Scientist: The target is a DUF2789 domain-containing protein from Alteromonadaceae: MENYHTTMGDLFEQLGLGGEERDILAFIDEHKGLRQGVHIEDAEFWTKSQAGFIKNALLEDAEWAELIDQLNTRIR

The starting nanobody, numbered sequentially, is: QVQLVESGGGLVQPRGSLRLSCAASGFRVSFANMSWYRQAPGKEREMVSTILALDGATNYSDSVKGRFTISRDNAKNTVYLHMNSLKPEDTAVYYCNAKKGSLNPWGQGTQVTVSS

Co-folded model of the target and the binder:
Amino acid sequence: MENYHTTMGDLFEQLGLGGEERDILAFIDEHKGLRQGVHIEDAEFWTKSQAGFIKNALLEDAEWAELIDQLNTRIR
Amino acid sequence: QVQLVESGGGLVQPRGSLRLSCAASGFRVSFANMSWYRQAPGKEREMVSTILALDGATNYSDSVKGRFTISRDNAKNTVYLHMNSLKPEDTAVYYCNAKKGSLNPWGQGTQVTVSS
């Protein structure tokens, strides 16, 4: 079995966003300042599908959840 | 251990129907983009259908639109290809594929033969 590695770029592409480093940095810059009392899956900038994917991944997929937690840290 | 196992292939008469199954292990199908491909003898492997993790959106090659349906059963961790109105040109080995970042496994394939 070949080792696989899931990156922040992969998460962004999975969400239908640009997955290049510049796209990730621009997204974080645009939305920086998410208040501590707002869970990341509840942020207003997600579409319904994106919010649902994030919510379900945090519950059920450790690899996506780890990347979402990293994004959460970077966007506050 | 990541694995995809196809089943449900066989010999079928023209205008017949088959349902292919792709059972996944080592990951959840709901968090990957899942696809069916096929390869006829002497031809390159071609995309048949895809179902997206994000919103369940489906896509089909023009040659199968209206005849084939991809679906996903998250509880069974299985993806299906429902094939109707089968034609001899649908004869091929059908492969299941998943894409989740660099994770890109393929199954071993299942033979579908539509008699002429």

Colleague: All structures and effects on binding here are computed predictions, not measurements.

Scientist: What is the expected affinity change with leucine in place of the binder's Ala53 and glutamine in place of Lys99?

Colleague: A large decrease. Ala53 in CDR2 grazes target Gln14 and Phe53, and Lys99 in CDR3 grazes that same glutamine. The candidate has no reliable pose; perhaps leucine lacks room.

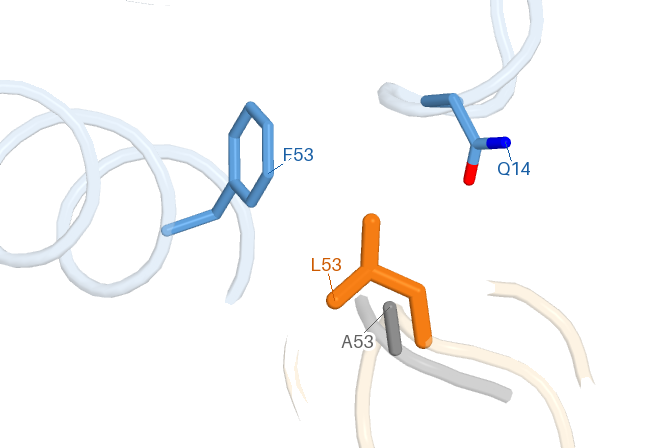
Leucine (orange) in place of binder Ala53 (gray), with target Gln14 and Phe53 (blue). Each close-up shows one of several predicted models, with close polar atoms joined by dashes; the text counts only contacts that most of the models share.

Scientist: What happens to binding with leucine in place of Phe31 and isoleucine in place of Ser102?

Colleague: It's predicted to improve greatly, so this becomes the parent, the design we build on. In CDR1, Leu31 still nestles against target Phe53, Asn56, Ala57 and Asp61, giving up packing with Glu60 and Trp64 but keeping the backbone hydrogen bond to Trp64. Ser102 hydrogen-bonds to the backbone of target His5, whereas Ile102 lies against Tyr4 and His5 and makes a backbone hydrogen bond to Thr6. Those rings plausibly suit a hydrophobic partner, though neither mutation is isolated. Elsewhere, binder Arg28 gains a salt bridge to target Glu60, binder Ala53 settles against target Phe53, and binder Leu103 leaves target Tyr4.

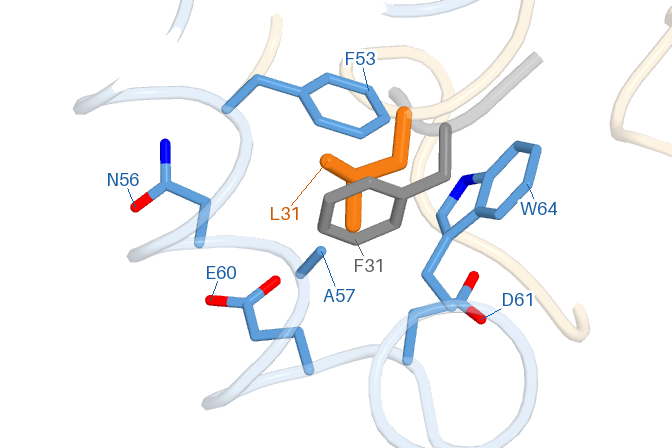
Leucine in place of Phe31, with target Phe53, Glu60 and Trp64.

Scientist: Would leucine in place of Lys100 and arginine in place of Ile102 hurt binding?

Colleague: Yes, they're predicted to hurt badly, leaving no dependable pose. Leucine cannot make Lys100's salt bridges to target Asp61 and Glu63, and arginine puts charge where isoleucine meets the target's rings. Either could matter.

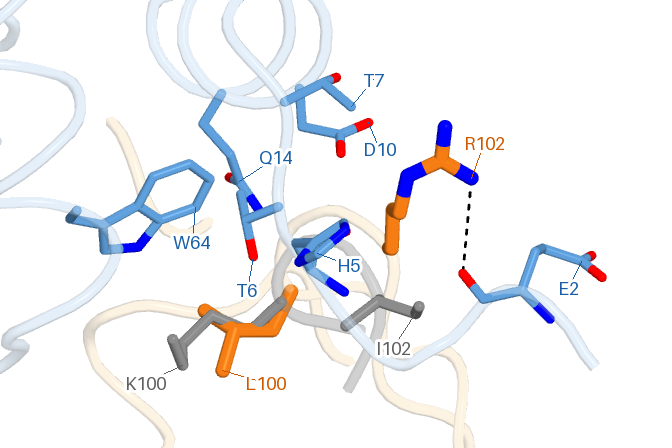
Leucine in place of Lys100 and arginine in place of Ile102, with target His5, Thr6 and Trp64.

Scientist: Where does isoleucine in place of Leu31, with tyrosine in place of Ala32, land relative to the parent?

Colleague: Far below it in predicted binding. Ile31 trades target Asn56 and Ala57 for packing with Trp64. Ala32 only brushes target Gln14, while Tyr32 reaches Trp64 and hydrogen-bonds to Asp61. Binder Lys100 loses its salt bridge to that aspartate, so tyrosine may be displacing a better partner.

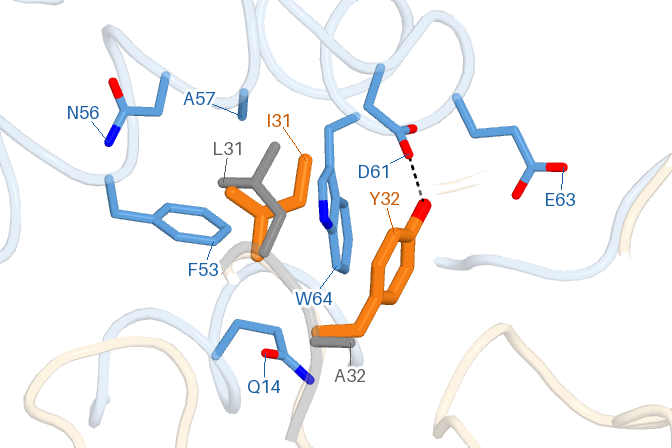
Isoleucine in place of Leu31 and tyrosine in place of Ala32, with target Phe53, Asp61 and Trp64.

Scientist: What affinity change is expected from asparagine in place of Arg28 and glutamine in place of Ala32?

Colleague: A steep decrease. Arg28's salt bridge to target Glu60 becomes a hydrogen bond. Gln32 reaches target Trp64, but binder Leu31 and Lys100 lose packing with target Asn56 and Asp61, respectively. Again, enlarging position 32 may disturb its neighbors.

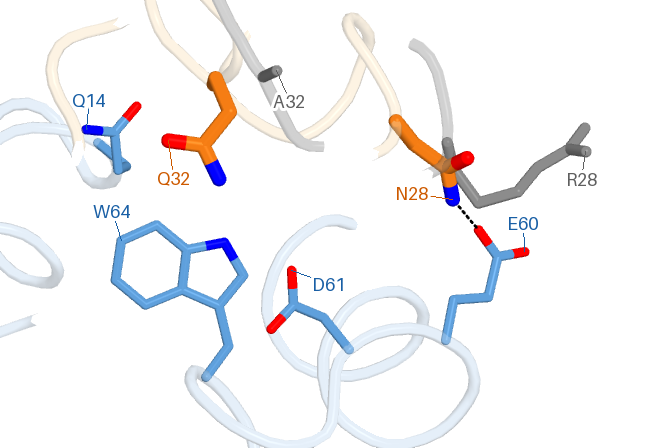
Asparagine in place of Arg28 and glutamine in place of Ala32, with target Glu60 and Trp64.

Scientist: What happens if we go with valine in place of Leu31 and glycine in place of Asp55?

Colleague: Predicted binding improves, and both mutations enter the parent. Val31 keeps leucine's contacts and adds packing against target Trp64, suggesting a snug hydrophobic fit. Position 55 skims target Ser49 either way. Target Glu60 gains a hydrogen bond from binder Ser30 and loses its salt bridge with binder Arg28.

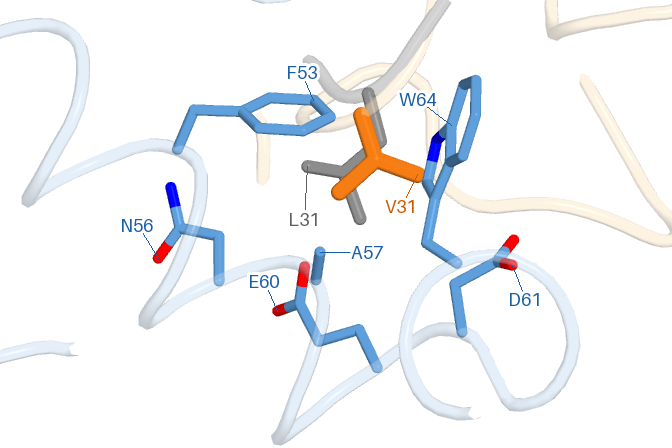
Valine in place of Leu31, with target Phe53, Ala57 and Trp64.

Scientist: Would alanine in place of Val31 and phenylalanine in place of Leu54 hurt?

Colleague: Yes, predicted binding falls sharply, with no trustworthy pose. Alanine may underfill valine's site, while a rigid ring may not fit where Leu54 meets target Leu15, Ser49 and Gln50.

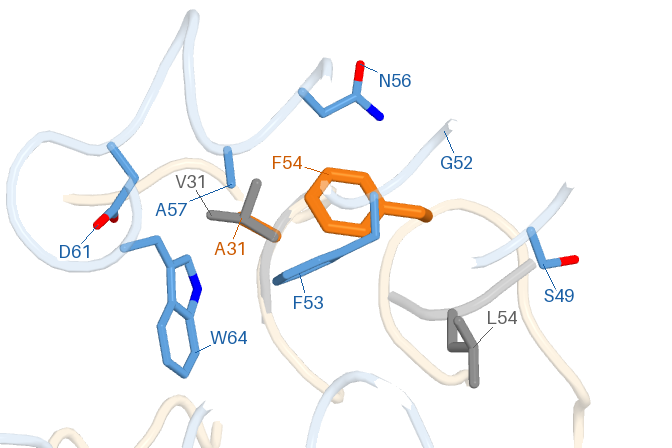
Alanine in place of Val31 and phenylalanine in place of Leu54, overlaid on the parent's pose with target Ser49, Phe53 and Trp64.

Scientist: Where does valine in place of Leu54, with leucine in place of Gly101, land?

Colleague: Far below the parent, by prediction, and its placement is uncertain. Valine may fall short of Leu54's partners. Gly101 lightly touches target Thr6, Asp10 and Trp64, possibly leaving no space for a side chain.

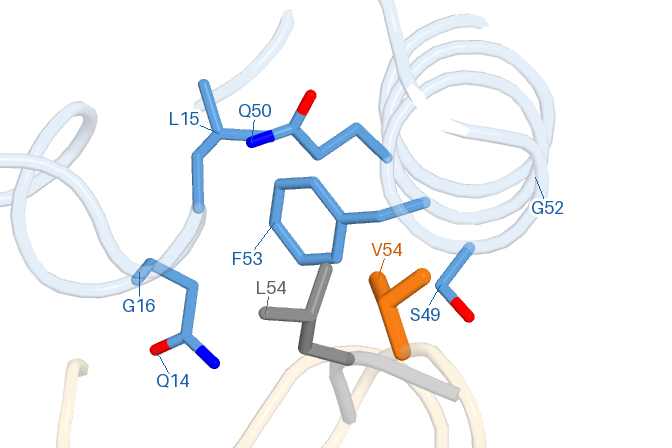
Valine in place of Leu54, overlaid on the parent's pose with target Leu15, Ser49 and Gln50.

Scientist: What is the expected affinity change with alanine in place of Val31 and leucine in place of Lys99?

Colleague: A large decrease, without a credible pose. Alanine again offers target Phe53 and Trp64 less surface. Lys99 hardly touches the target, so contacts say little about its role.

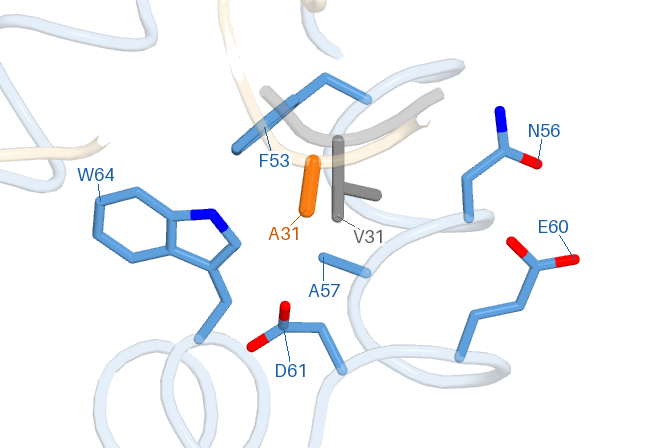
Alanine in place of Val31, with target Phe53, Ala57 and Trp64.

Scientist: What happens with serine in place of both Gly55 and Gly101?

Colleague: Modelled binding gets much weaker, and no clear pose emerges. Both glycines make only glancing contact, so their value may lie in smallness or backbone freedom.

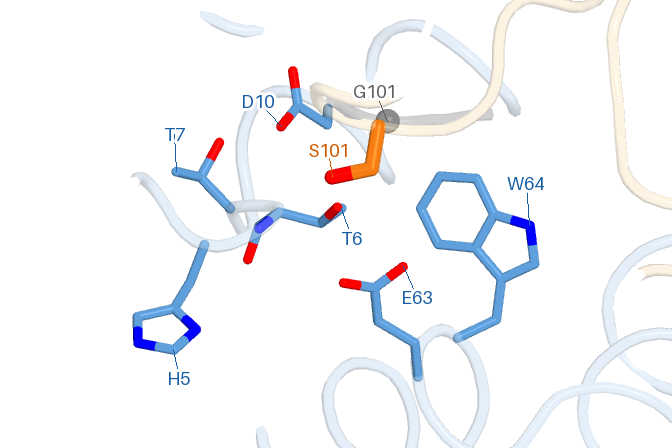
Serine in place of Gly101, overlaid on the parent's pose with target Thr6, Asp10 and Trp64.

Scientist: Would arginine in place of Gly55 and alanine in place of Gly101 hurt?

Colleague: Yes, severely, the prediction says, and the pose is unresolved. Even a methyl at 101 may crowd target Thr6, Asp10 or Trp64, though arginine near target Ser49 could also be responsible.

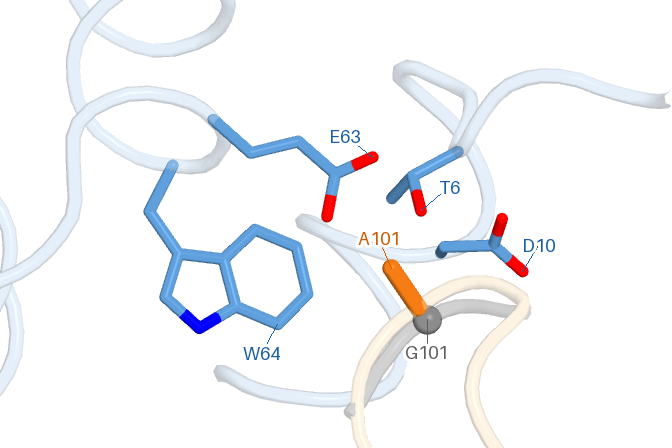
Alanine in place of Gly101, overlaid on the parent's pose with target Thr6, Asp10 and Trp64.

Scientist: Where does proline in place of Ser30, with phenylalanine in place of Leu54, land?

Colleague: Far below the parent in expected affinity, with no reliable placement. Proline removes the hydroxyl available to target Glu60 and constrains CDR1, while phenylalanine may again be too bulky.

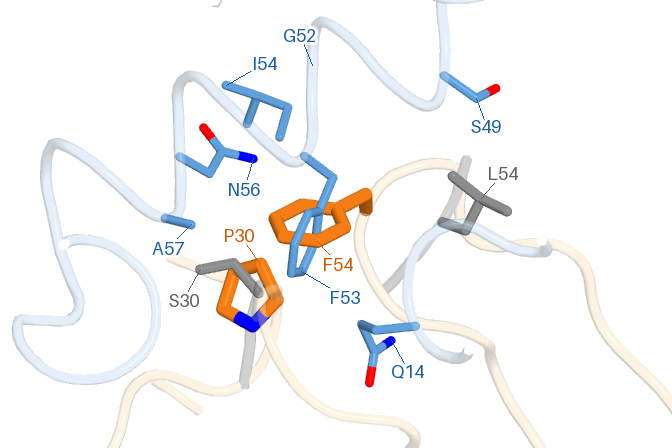
Proline in place of Ser30 and phenylalanine in place of Leu54, overlaid on the parent's pose with target Ser49, Phe53 and Asn56.

Scientist: What affinity change is expected from leucine in place of Gly101 and arginine in place of Ile102?

Colleague: A big drop, and no convincing pose. Added bulk and charge may keep CDR3 from lying along target Tyr4, His5 and Thr6.

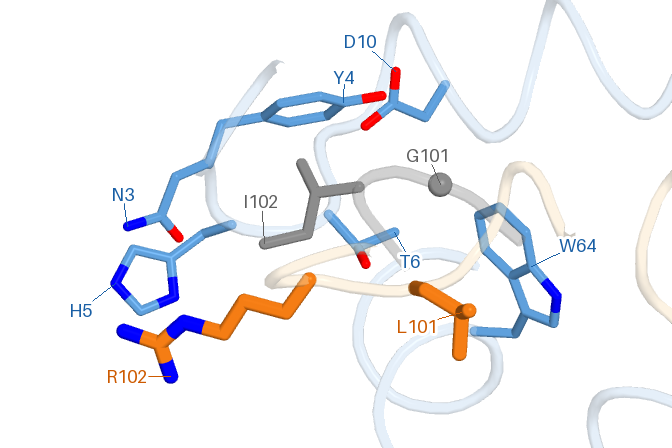
Leucine in place of Gly101 and arginine in place of Ile102, with target Tyr4, His5 and Thr6.

Scientist: What happens with tyrosine in place of Asn33 and isoleucine in place of Lys100?

Colleague: Predicted binding weakens greatly, leaving the pose in doubt. Asn33 hydrogen-bonds to target Gln14, a link the much longer tyrosine probably cannot reproduce, and isoleucine offers target Asp61 and Glu63 no charge.

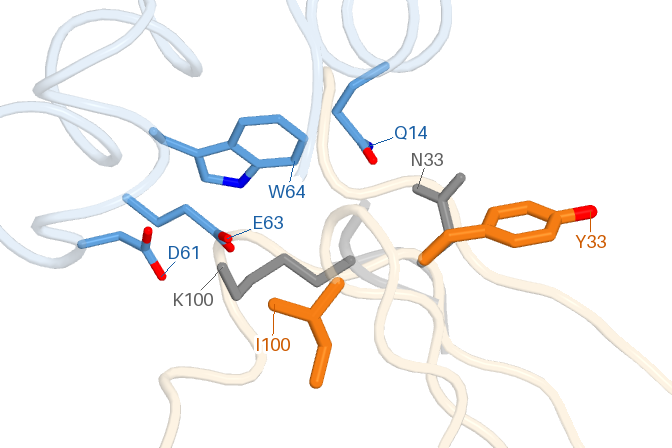
Tyrosine in place of Asn33 and isoleucine in place of Lys100, overlaid on the parent's pose with target Gln14, Asp61 and Glu63.

Scientist: Would methionine in place of Ala53 and arginine in place of Gly101 hurt?

Colleague: Yes, a heavy loss is predicted, with no settled pose. Binder Ala53 already rests against target Phe53, and Gly101 skirts target Trp64, so long side chains may crowd both spots.

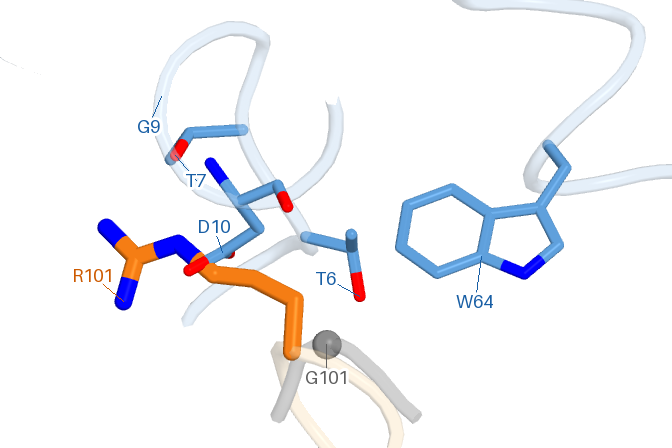
Arginine in place of Gly101, overlaid on the parent's pose with target Thr6, Asp10 and Trp64.

Scientist: Where does methionine in place of Val31, with tyrosine in place of Gly55, land?

Colleague: Far below the parent in computed binding. Met31 keeps valine's partners and Tyr55 gains packing against target Ser49. However, binder Arg28 and Ser30 lose target Glu60, and Lys100 loses packing with target Asp61, suggesting the added bulk shifts the interface.

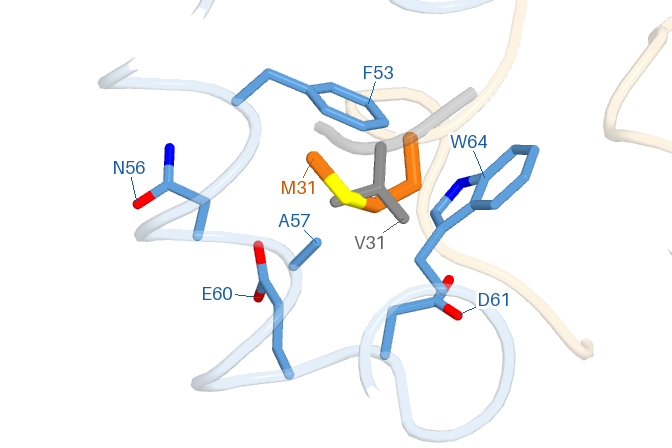
Methionine in place of Val31, with target Phe53, Glu60 and Trp64.

Scientist: What is the expected affinity change with isoleucine in place of Leu54 and valine in place of Lys99?

Colleague: A large decrease. Ile54 still meets target Leu15, Ser49 and Gln50, and Val99 grazes target Gln14 as lysine does. The contacts don't explain this one.

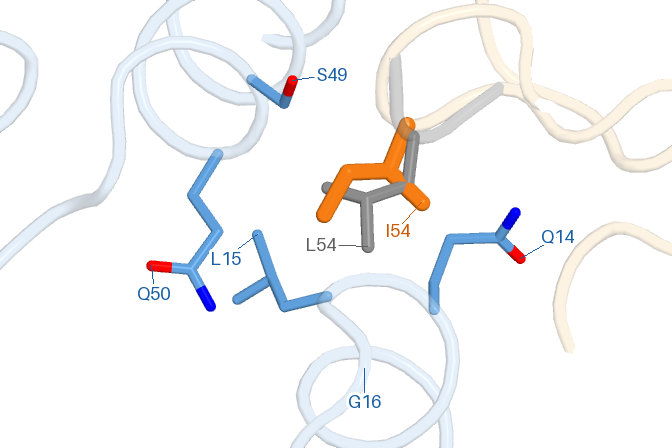
Isoleucine in place of Leu54, with target Leu15, Ser49 and Gln50.

Scientist: What happens with aspartate in place of Gly55 and serine in place of Ile102?

Colleague: Predicted binding gets weaker, though less drastically. Both restore starting residues. Asp55 still skims target Ser49, while Ser102 trades isoleucine's ring packing and bond to target Thr6 for a hydrogen bond to the His5 backbone, which may explain the loss.

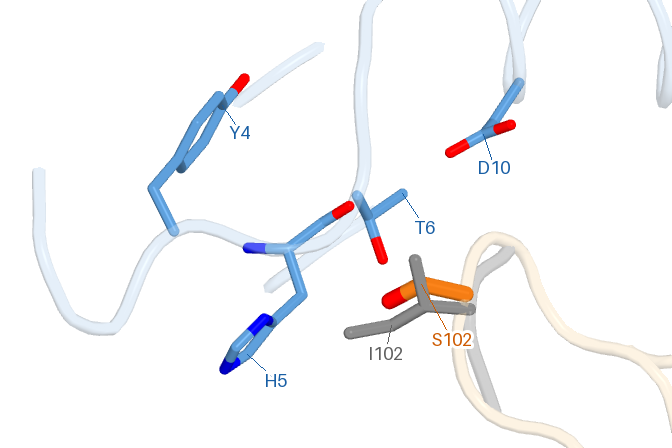
Serine in place of Ile102, with target Tyr4, His5 and Thr6.

Scientist: Would aspartate in place of Ser30 and histidine in place of Gly101 hurt?

Colleague: Yes, they're predicted to hurt greatly, with no dependable pose. Aspartate may repel serine's partner, target Glu60, and histidine may not fit glycine's space.

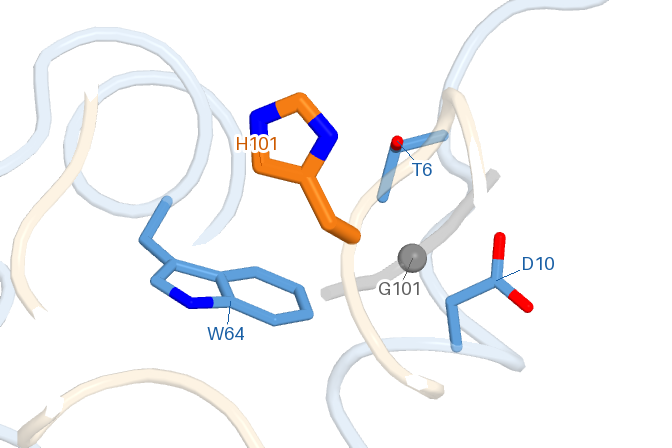
Histidine in place of Gly101, overlaid on the parent's pose with target Thr6, Asp10 and Trp64.

Scientist: Which candidate is best overall?

Colleague: The one with valine in place of Phe31, glycine in place of Asp55 and isoleucine in place of Ser102. It has a confidently modelled interface and is predicted to bind far better than the start: QVQLVESGGGLVQPRGSLRLSCAASGFRVSVANMSWYRQAPGKEREMVSTILALGGATNYSDSVKGRFTISRDNAKNTVYLHMNSLKPEDTAVYYCNAKKGILNPWGQGTQVTVSS

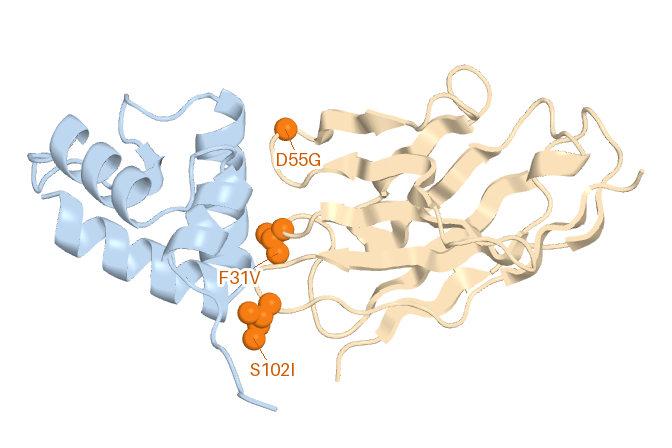
The final complex, with the target pale blue, the binder pale orange and side chains that differ from the start as orange spheres.

Scientist: So what does this target want from a binder?

Colleague: The predictions favor medium-sized hydrophobic side chains at three sites: Val31 against target Phe53, Ala57 and Trp64; Leu54 against target Leu15, Ser49 and Gln50; and Ile102 along target Tyr4 and His5. They also favor a positive Lys100 for target Asp61 and Glu63, hydrogen bonds from Asn33 to target Gln14 and from Ser30 to target Glu60, and binder Arg28 against that glutamate.

They favor keeping binder Ala32, Ala53, Gly55 and especially Gly101 small, and Lys99 unchanged. Because the mutations come in pairs, each position's role is an inference, but the predictions argue against crowding those small residues, shrinking position 31 to alanine, reshaping Leu54, making 102 polar or removing the charge at 100.